The target is a bacterial death-on-curing family toxin from a type II toxin-antitoxin system.

Target sequence: MNAEQPEFLFREILDVLQERSLHLFGGLRGVRDDGLIHSALASAENALFYGGGDLFDVAAAYAFHLAQAQAFFDGNKRTAVAAMLVFLEGNGVHVSNTHDDAIYDAIIAFAERRMGKAELAAFLRQSAGQM

Starting nanobody, numbered sequentially along the chain: QVQLQESGGGLVQAGGSLRLSCAASGTFDFILYMGWYRQAPGKEREFVAAINLFGRTNYADSVKGRFTISRDNAKNTVYLQMNSLKPEDTAVYYCAVRLIIFRDITIEAYWGQGTQVTVSS

Backbone model:
């Protein structure tokens, strides 16, 4: 029996997430630099393959690298957070089903650079492990 | 609000086939998971099959090889093809969906009203 590796995000998912963000909040559609998107996706995968991380490390890496890359003209931070959640949920890791101020507060702290990639991963790990 | 509309249930003879459908509509941005559960009278609701956003499928052992789950992302619809039906497959089948509401970045779960499948000898 093969241990299944996680399903990683592919570019088309990010495009959908950015489009939804622009639909809801406005802004300029499009991509500033396509290579930055590919680099961010690769960096997140490397958290598993070369960084010795788990799914939560990969999820946090998505948020970190997509937000930092600013590869889209608008919607980068919200797209980054959404990508993080889509990755976890799509791989069967369920975070809270209700509005969770703790998750939102962690995302804000992360966006304001009061929380780093490793701390975000630890927060996600704890949040998924709680009943 | 999200609504799930199930269809395709009914009465069928043992050995027959049915195809269930469940279409999701309403205010949501992205479906993460769609699946089917069933509940026979006097029994607990049990998992049948699921398909995630990546297309990975999972089946209960009791239906493997007989049931096939698939989806149409453009229509936000999941299908359950049920072949070689047995009387023990008789149950109310419920559609279940997990999705993201992007405006609030929340993950929500919804259940359908259920559709009756009856398999006669």

However believable they look, all structures and binding effects described here are computed, not measured.

The first variant makes the edit Ile105→Phe in the binder's CDR3 and is a better predicted binder than the starting design. Isoleucine touches the target's Arg78 and Val81. Phenylalanine keeps both and also reaches the target's Leu85 and Ile107, so the larger ring probably covers more of a nonpolar helical surface. This variant becomes the incumbent.

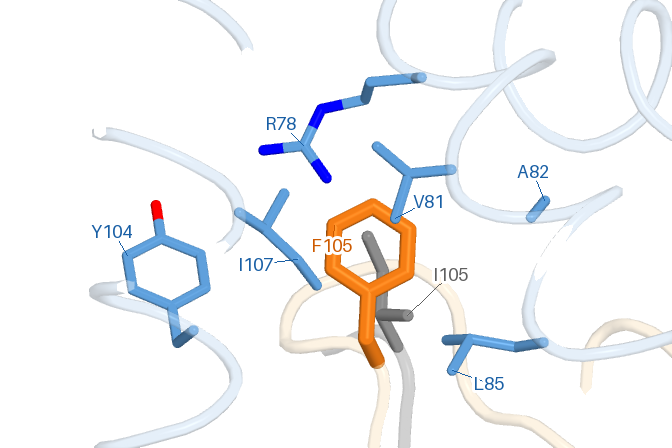
Ile105→Phe near target Arg78, Val81, Leu85 and Ile107, with the old side chain gray, the new one orange and target residues blue. Each close-up shows one of several predicted models, with close polar atoms joined by dashes; the text goes by what most predictions agree on, which may be fewer bonds.

Combining Phe30→Trp in CDR1, Arg56→Lys in CDR2 and Thr106→Ile in CDR3 gives a variant inferior by the score. Tryptophan holds the target's Val16 and Leu17 but loses Val86, while lysine gives up arginine's salt bridge to target Glu7. Position 106 has little contact either way. Either loss could matter, and the incumbent stays.

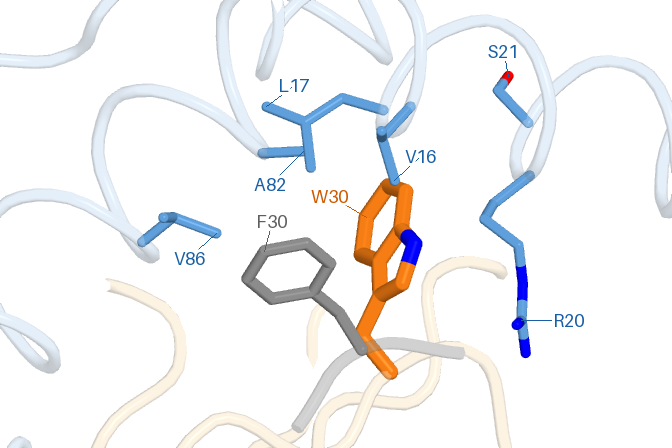
Phe30→Trp near target Val16, Leu17 and Val86.

With Phe30→Met, Phe54→Arg in CDR2 and Arg98→Asn in CDR3, the binder is far inferior by the score. It cannot be placed reliably on the target, so the new contacts are unknown. Two packing rings are gone, along with Arg98's salt bridge to target Glu89 and hydrogen bond to His94, and the blame cannot be divided among them.

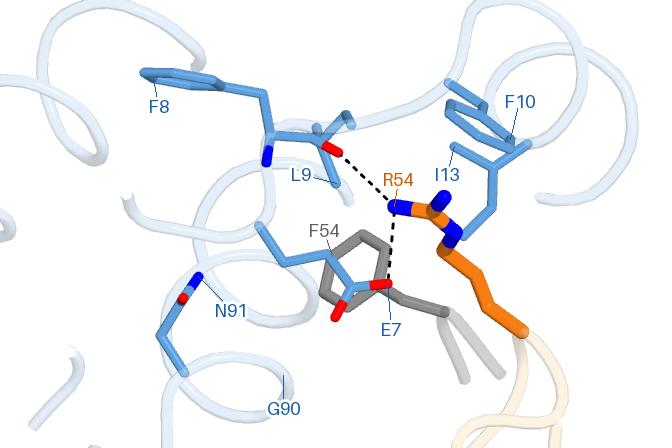
Phe54→Arg near target Glu7, Leu9, Phe10, Ile13 and Gly90.

Leu32→Glu, in CDR1, yields a much poorer predicted binder. Leucine lies against the target's Val86 and Glu89, whereas the variant has no dependable binding geometry. A carboxylate here would plausibly be both shielded from water and repelled by Glu89.

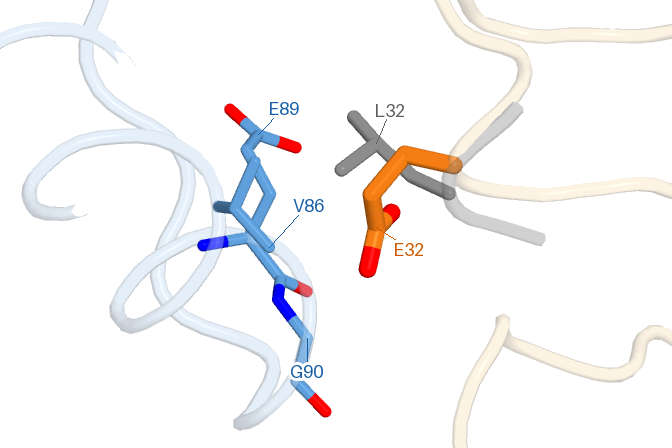
Leu32→Glu near target Val86, Glu89 and Gly90.

A variant carrying Asn52→Val and Phe54→Leu in CDR2, with Phe102→Ile in CDR3, is inferior by the score. Valine touches the target's Gly90 but cannot reproduce asparagine's hydrogen bond to its backbone. Leu54 retains target Leu9 and Gly90 while losing Glu7, Phe10 and Ile13, and Ile102 no longer reaches target Leu17. Thinner packing and the missing bond may both contribute.

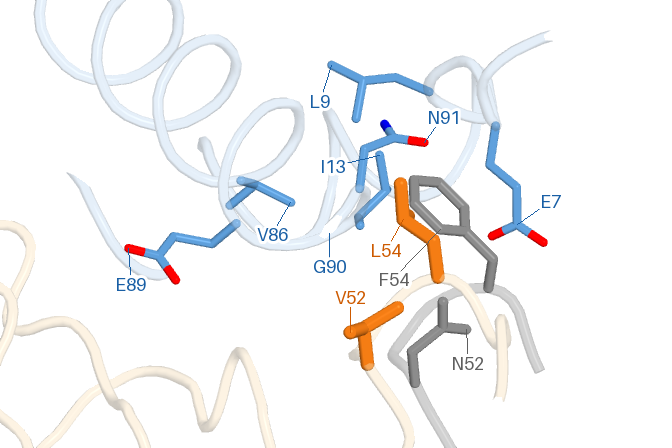
Phe54→Leu and Asn52→Val near target Glu7, Leu9, Ile13 and Gly90.

Phe54→Asn on its own makes a far poorer predicted binder. The ring spans the target's Glu7, Leu9, Phe10, Ile13 and Gly90, and without it the model finds no convincing complex. A small polar amide seems unable to stand in for that broad, largely nonpolar contact.

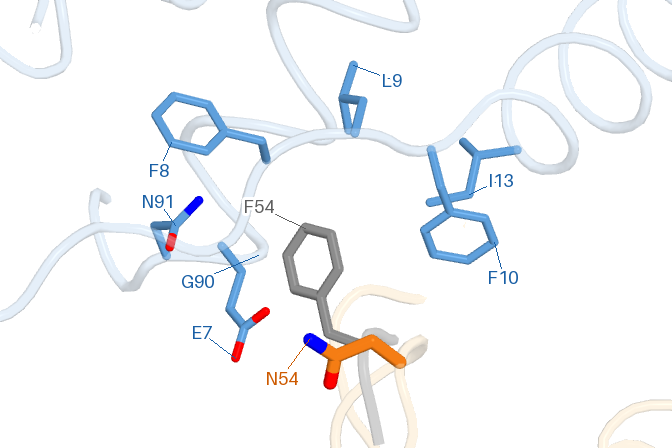
Phe54→Asn, laid onto the earlier design's pose, near target Leu9, Phe10, Ile13 and Gly90.

The edit Phe105→Ser is far inferior by the score. Where phenylalanine covers the target's Arg78, Val81, Leu85 and Ile107, serine offers only a short hydroxyl side chain, and the binder's placement becomes uncertain. The order here, phenylalanine over isoleucine over serine, suggests that this site rewards hydrophobic bulk.

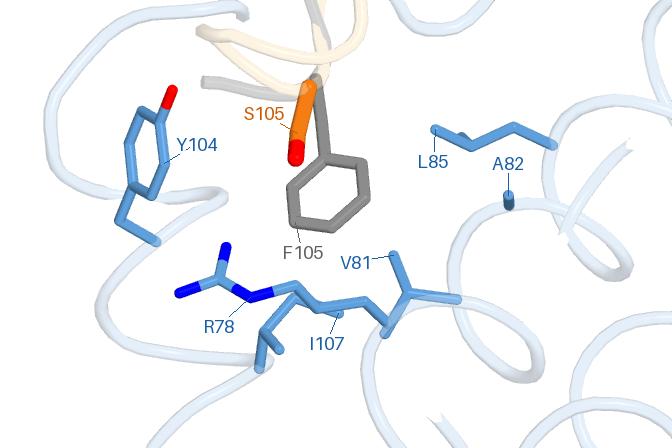
Phe105→Ser near target Arg78, Val81, Leu85 and Ile107.

Editing the binder with Phe54→Tyr, Phe102→Met and Ile107→Leu produces a poorer predicted binder. Tyrosine gains the target's Phe8 but loses Ile13. Met102 keeps the ring's contacts, including the backbone hydrogen bond to target Arg78, and Leu107 still rests on target Glu89. Such modest differences do not clearly explain the decline.

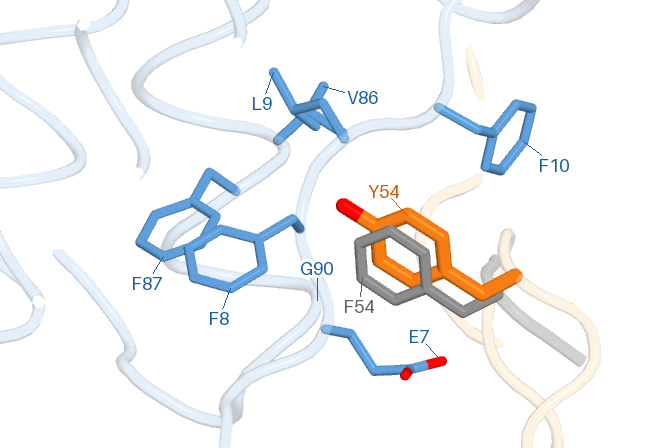
Phe54→Tyr near target Glu7, Phe8, Leu9, Phe10 and Gly90.

Arg103→Lys, in CDR3, leaves the variant about level with the incumbent by the score. Both side chains merely graze the target's Leu24, Phe25 and Arg78, so exchanging one positive residue for another probably has little to disturb. Arginine is retained.

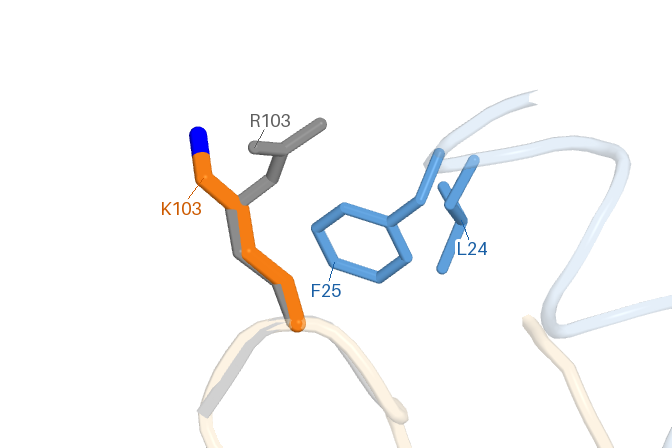
Arg103→Lys near target Leu24 and Phe25.

The CDR3 edit Ile100→Leu gives a better predicted binder. Packing moves from the target's Leu85 and Val86 to Ala82 and Leu85. Meanwhile the binder's Phe102 picks up target Leu24, and its Arg98 loses the hydrogen bond to target His94. Leucine branches farther from the backbone than isoleucine, which may let the loop sit more comfortably against the helix. The new incumbent carries Leu100 and Phe105.

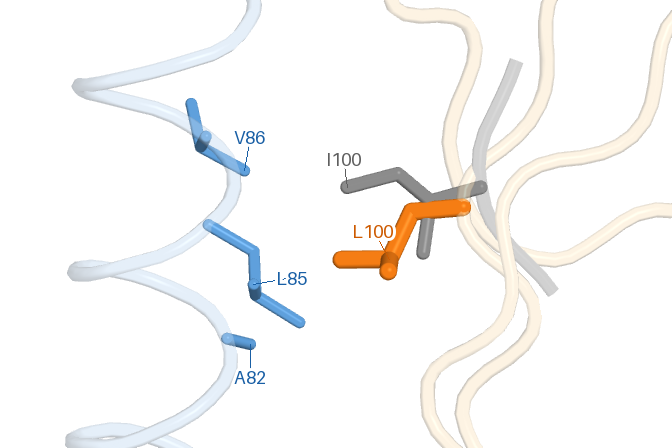
Ile100→Leu near target Ala82, Leu85 and Val86.

By the score, Phe30→Leu is inferior. Phenylalanine bridges two target helices, touching Val16 and Leu17 on one and Val86 on the other, but leucine reaches only Val86. The binder's Leu100 also loses its packing, although Asp29 and Phe102 gain some. Hydrophobicity alone appears insufficient at position 30, where the ring's reach may matter too.

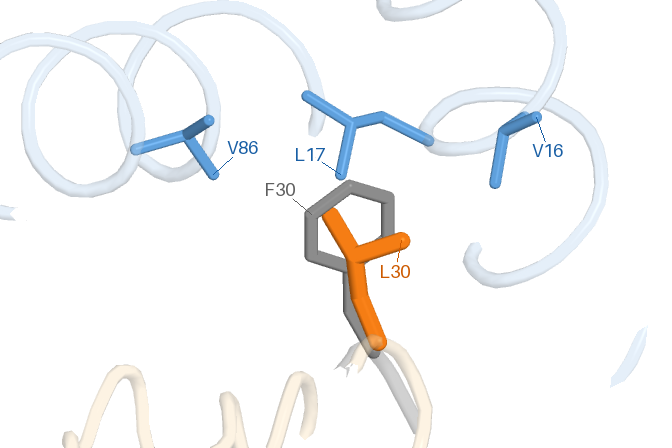
Phe30→Leu near target Val16, Leu17 and Val86.

Tested alone, Phe54→Tyr makes a poorer predicted binder. The ring keeps the target's Glu7, Phe10 and Gly90 but loses Leu9 and Ile13. Both tyrosine variants lack the Ile13 contact, suggesting that the extra hydroxyl shifts the ring away from that nonpolar side chain.

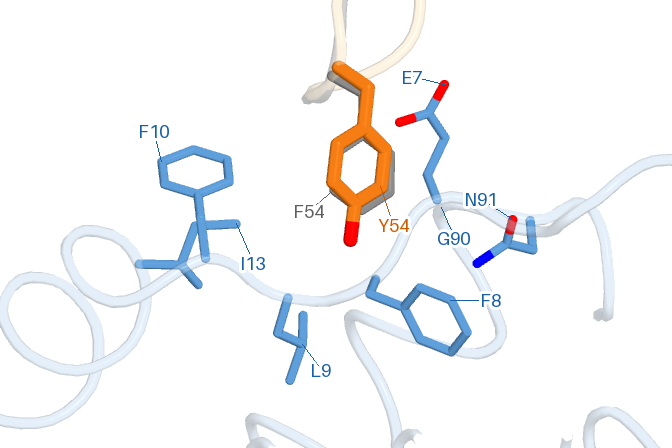
Phe54→Tyr near target Glu7, Leu9, Phe10, Ile13 and Gly90.

Together, Phe30→Leu, Leu32→Phe and Arg103→His are far inferior by the score. Leu30 only brushes its three former partners, Phe32 keeps target Glu89 but loses Val86, and position 103 remains peripheral. The binder's Leu53 also leaves target Val86, and its Leu100 leaves Leu85. Arg98 regains its bond to target His94, but this apparently cannot offset the loosened hydrophobic center.

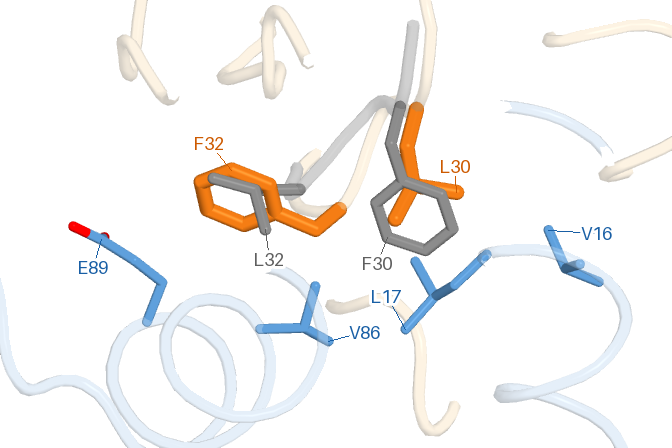
Phe30→Leu and Leu32→Phe near target Val16, Leu17, Val86 and Glu89.

Phe102→Pro results in a much poorer predicted binder. Of the ring's target partners, Leu17, Arg20, Ser21, Leu24 and Ala82, proline keeps only Leu24. It probably lacks the reach to fill this site, and its constrained backbone may also reshape CDR3.

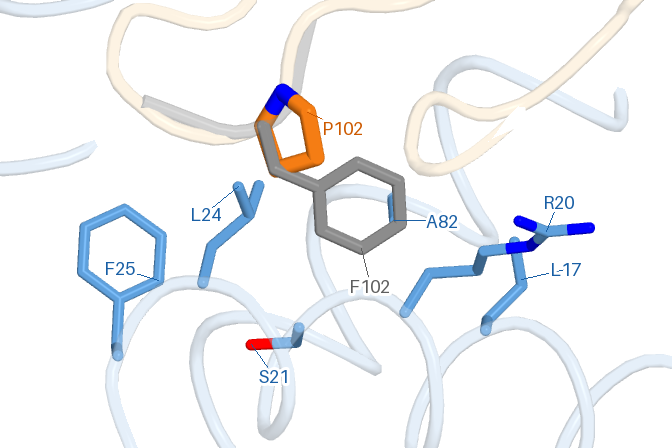
Phe102→Pro near target Leu17, Arg20, Ser21, Leu24 and Ala82.

The variant with Phe28→Ile in CDR1, Leu53→Val in CDR2 and Thr106→Ser is superior by the score. Val53 touches the target's Ile13 as well as Val86, where the incumbent's leucine touches only Val86, and the binder's Phe102 adds target Phe25. Position 28 loses a backbone hydrogen bond to target Arg20, and Ser106 makes no lasting contact. Better packing is a reasonable explanation, though no single edit can take the credit. All three join the incumbent.

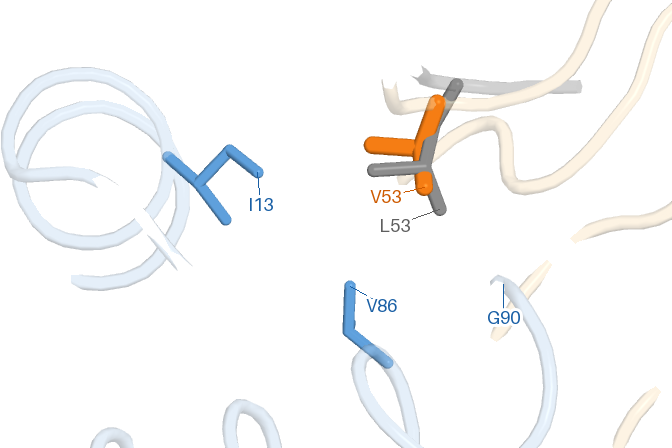
Leu53→Val near target Ile13, Val86 and Gly90.

Asp29→Gln in CDR1, accompanied by Leu32→Lys and Leu100→Asn, gives a far poorer predicted binder. Asp29 lies on the target's Leu24, and the two leucines cover its Ala82, Leu85, Val86 and Glu89. The variant has no trustworthy pose. Lysine might in principle pair with Glu89, but replacing two leucines with polar residues probably costs too much packing.

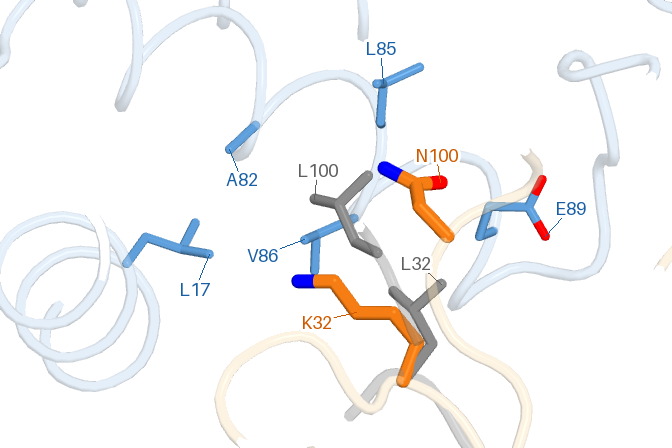
Leu100→Asn and Leu32→Lys, laid onto the earlier design's pose, near target Ala82, Leu85, Val86 and Glu89.

A variant combining Phe30→Met, Phe54→Asn and Arg56→Phe is far inferior by the score. Methionine keeps target Leu17 and gains Arg20, but loses Val16 and Val86. Asn54 only skims target Ile13, and Phe56 touches target Glu7 without the salt bridge. The earlier result for Phe54→Asn alone makes it a likely contributor.

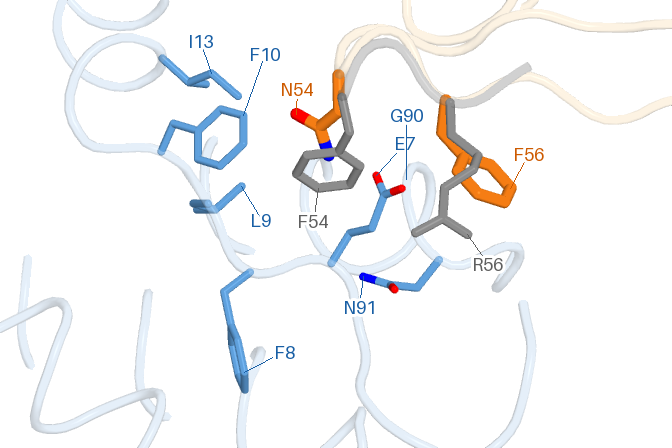
Phe54→Asn and Arg56→Phe near target Glu7, Leu9, Ile13 and Gly90.

Asp29→Phe is a poorer predicted binder than the incumbent. The new ring trades the target's Leu24 for Leu17, Arg20, Ser21, Arg78 and Ala82, much of the surface that the binder's Phe102 occupies. Phe102 loses Leu17 and Ala82, and the binder's Asn52 loses its hydrogen bond to target Gly90. The rings seem to compete for one site, so the added contacts come at the expense of existing ones.

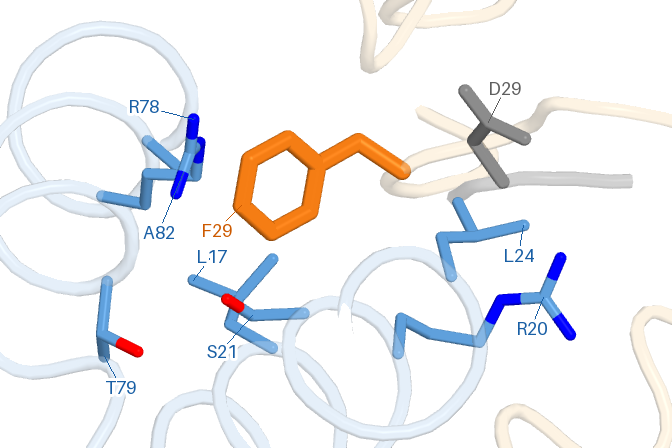
Asp29→Phe near target Leu17, Arg20, Ser21, Arg78 and Ala82.

The best design overall therefore carries Phe28→Ile, Leu53→Val, Ile100→Leu, Ile105→Phe and Thr106→Ser. It is far superior to the start by the score, and its modelled interface is moderately confident.

Final sequence: QVQLQESGGGLVQAGGSLRLSCAASGTIDFILYMGWYRQAPGKEREFVAAINVFGRTNYADSVKGRFTISRDNAKNTVYLQMNSLKPEDTAVYYCAVRLLIFRDFSIEAYWGQGTQVTVSS

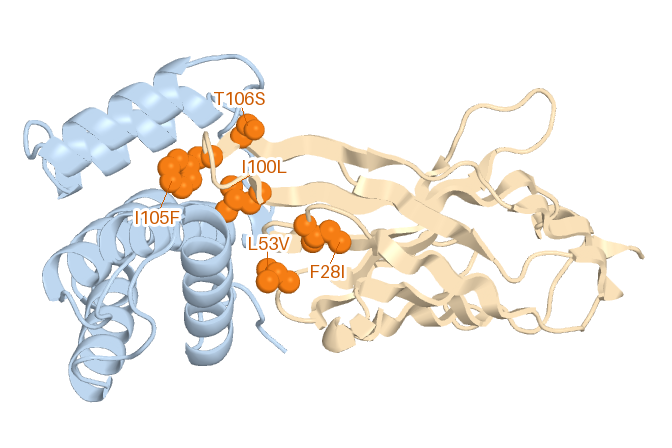
The whole final complex, with the target pale blue, the binder pale orange and side chains that differ from the start as orange spheres.

Against this target, the predictions favor a closely fitted hydrophobic surface built on four binder phenylalanines. Phe30 bridges the target's Val16, Leu17 and Val86, while Phe54 lies between its N-terminal loop, Ile13 and Gly90. Phe102 fills the site around target Leu17, Arg20, Ser21, Leu24 and Ala82, and Phe105 covers target Val81, Leu85, Tyr104 and Ile107.

Between the rings, the predictions favor aliphatic side chains: leucine at binder positions 32 and 100 and, with less direct evidence, valine at 53. The best design also keeps Arg56 and Arg98 paired with target Glu7 and Glu89, and Asn52 bonded to the backbone of target Gly90, although none of these is tested alone. Binder position 103 accepts either arginine or lysine.

The predictions disfavor polar or charged replacements in the hydrophobic core, especially an acid at binder position 32. They also weigh against shrinking the rings, adding a hydroxyl at 54, placing proline at 102, or introducing a ring at 29 that crowds a site already filled.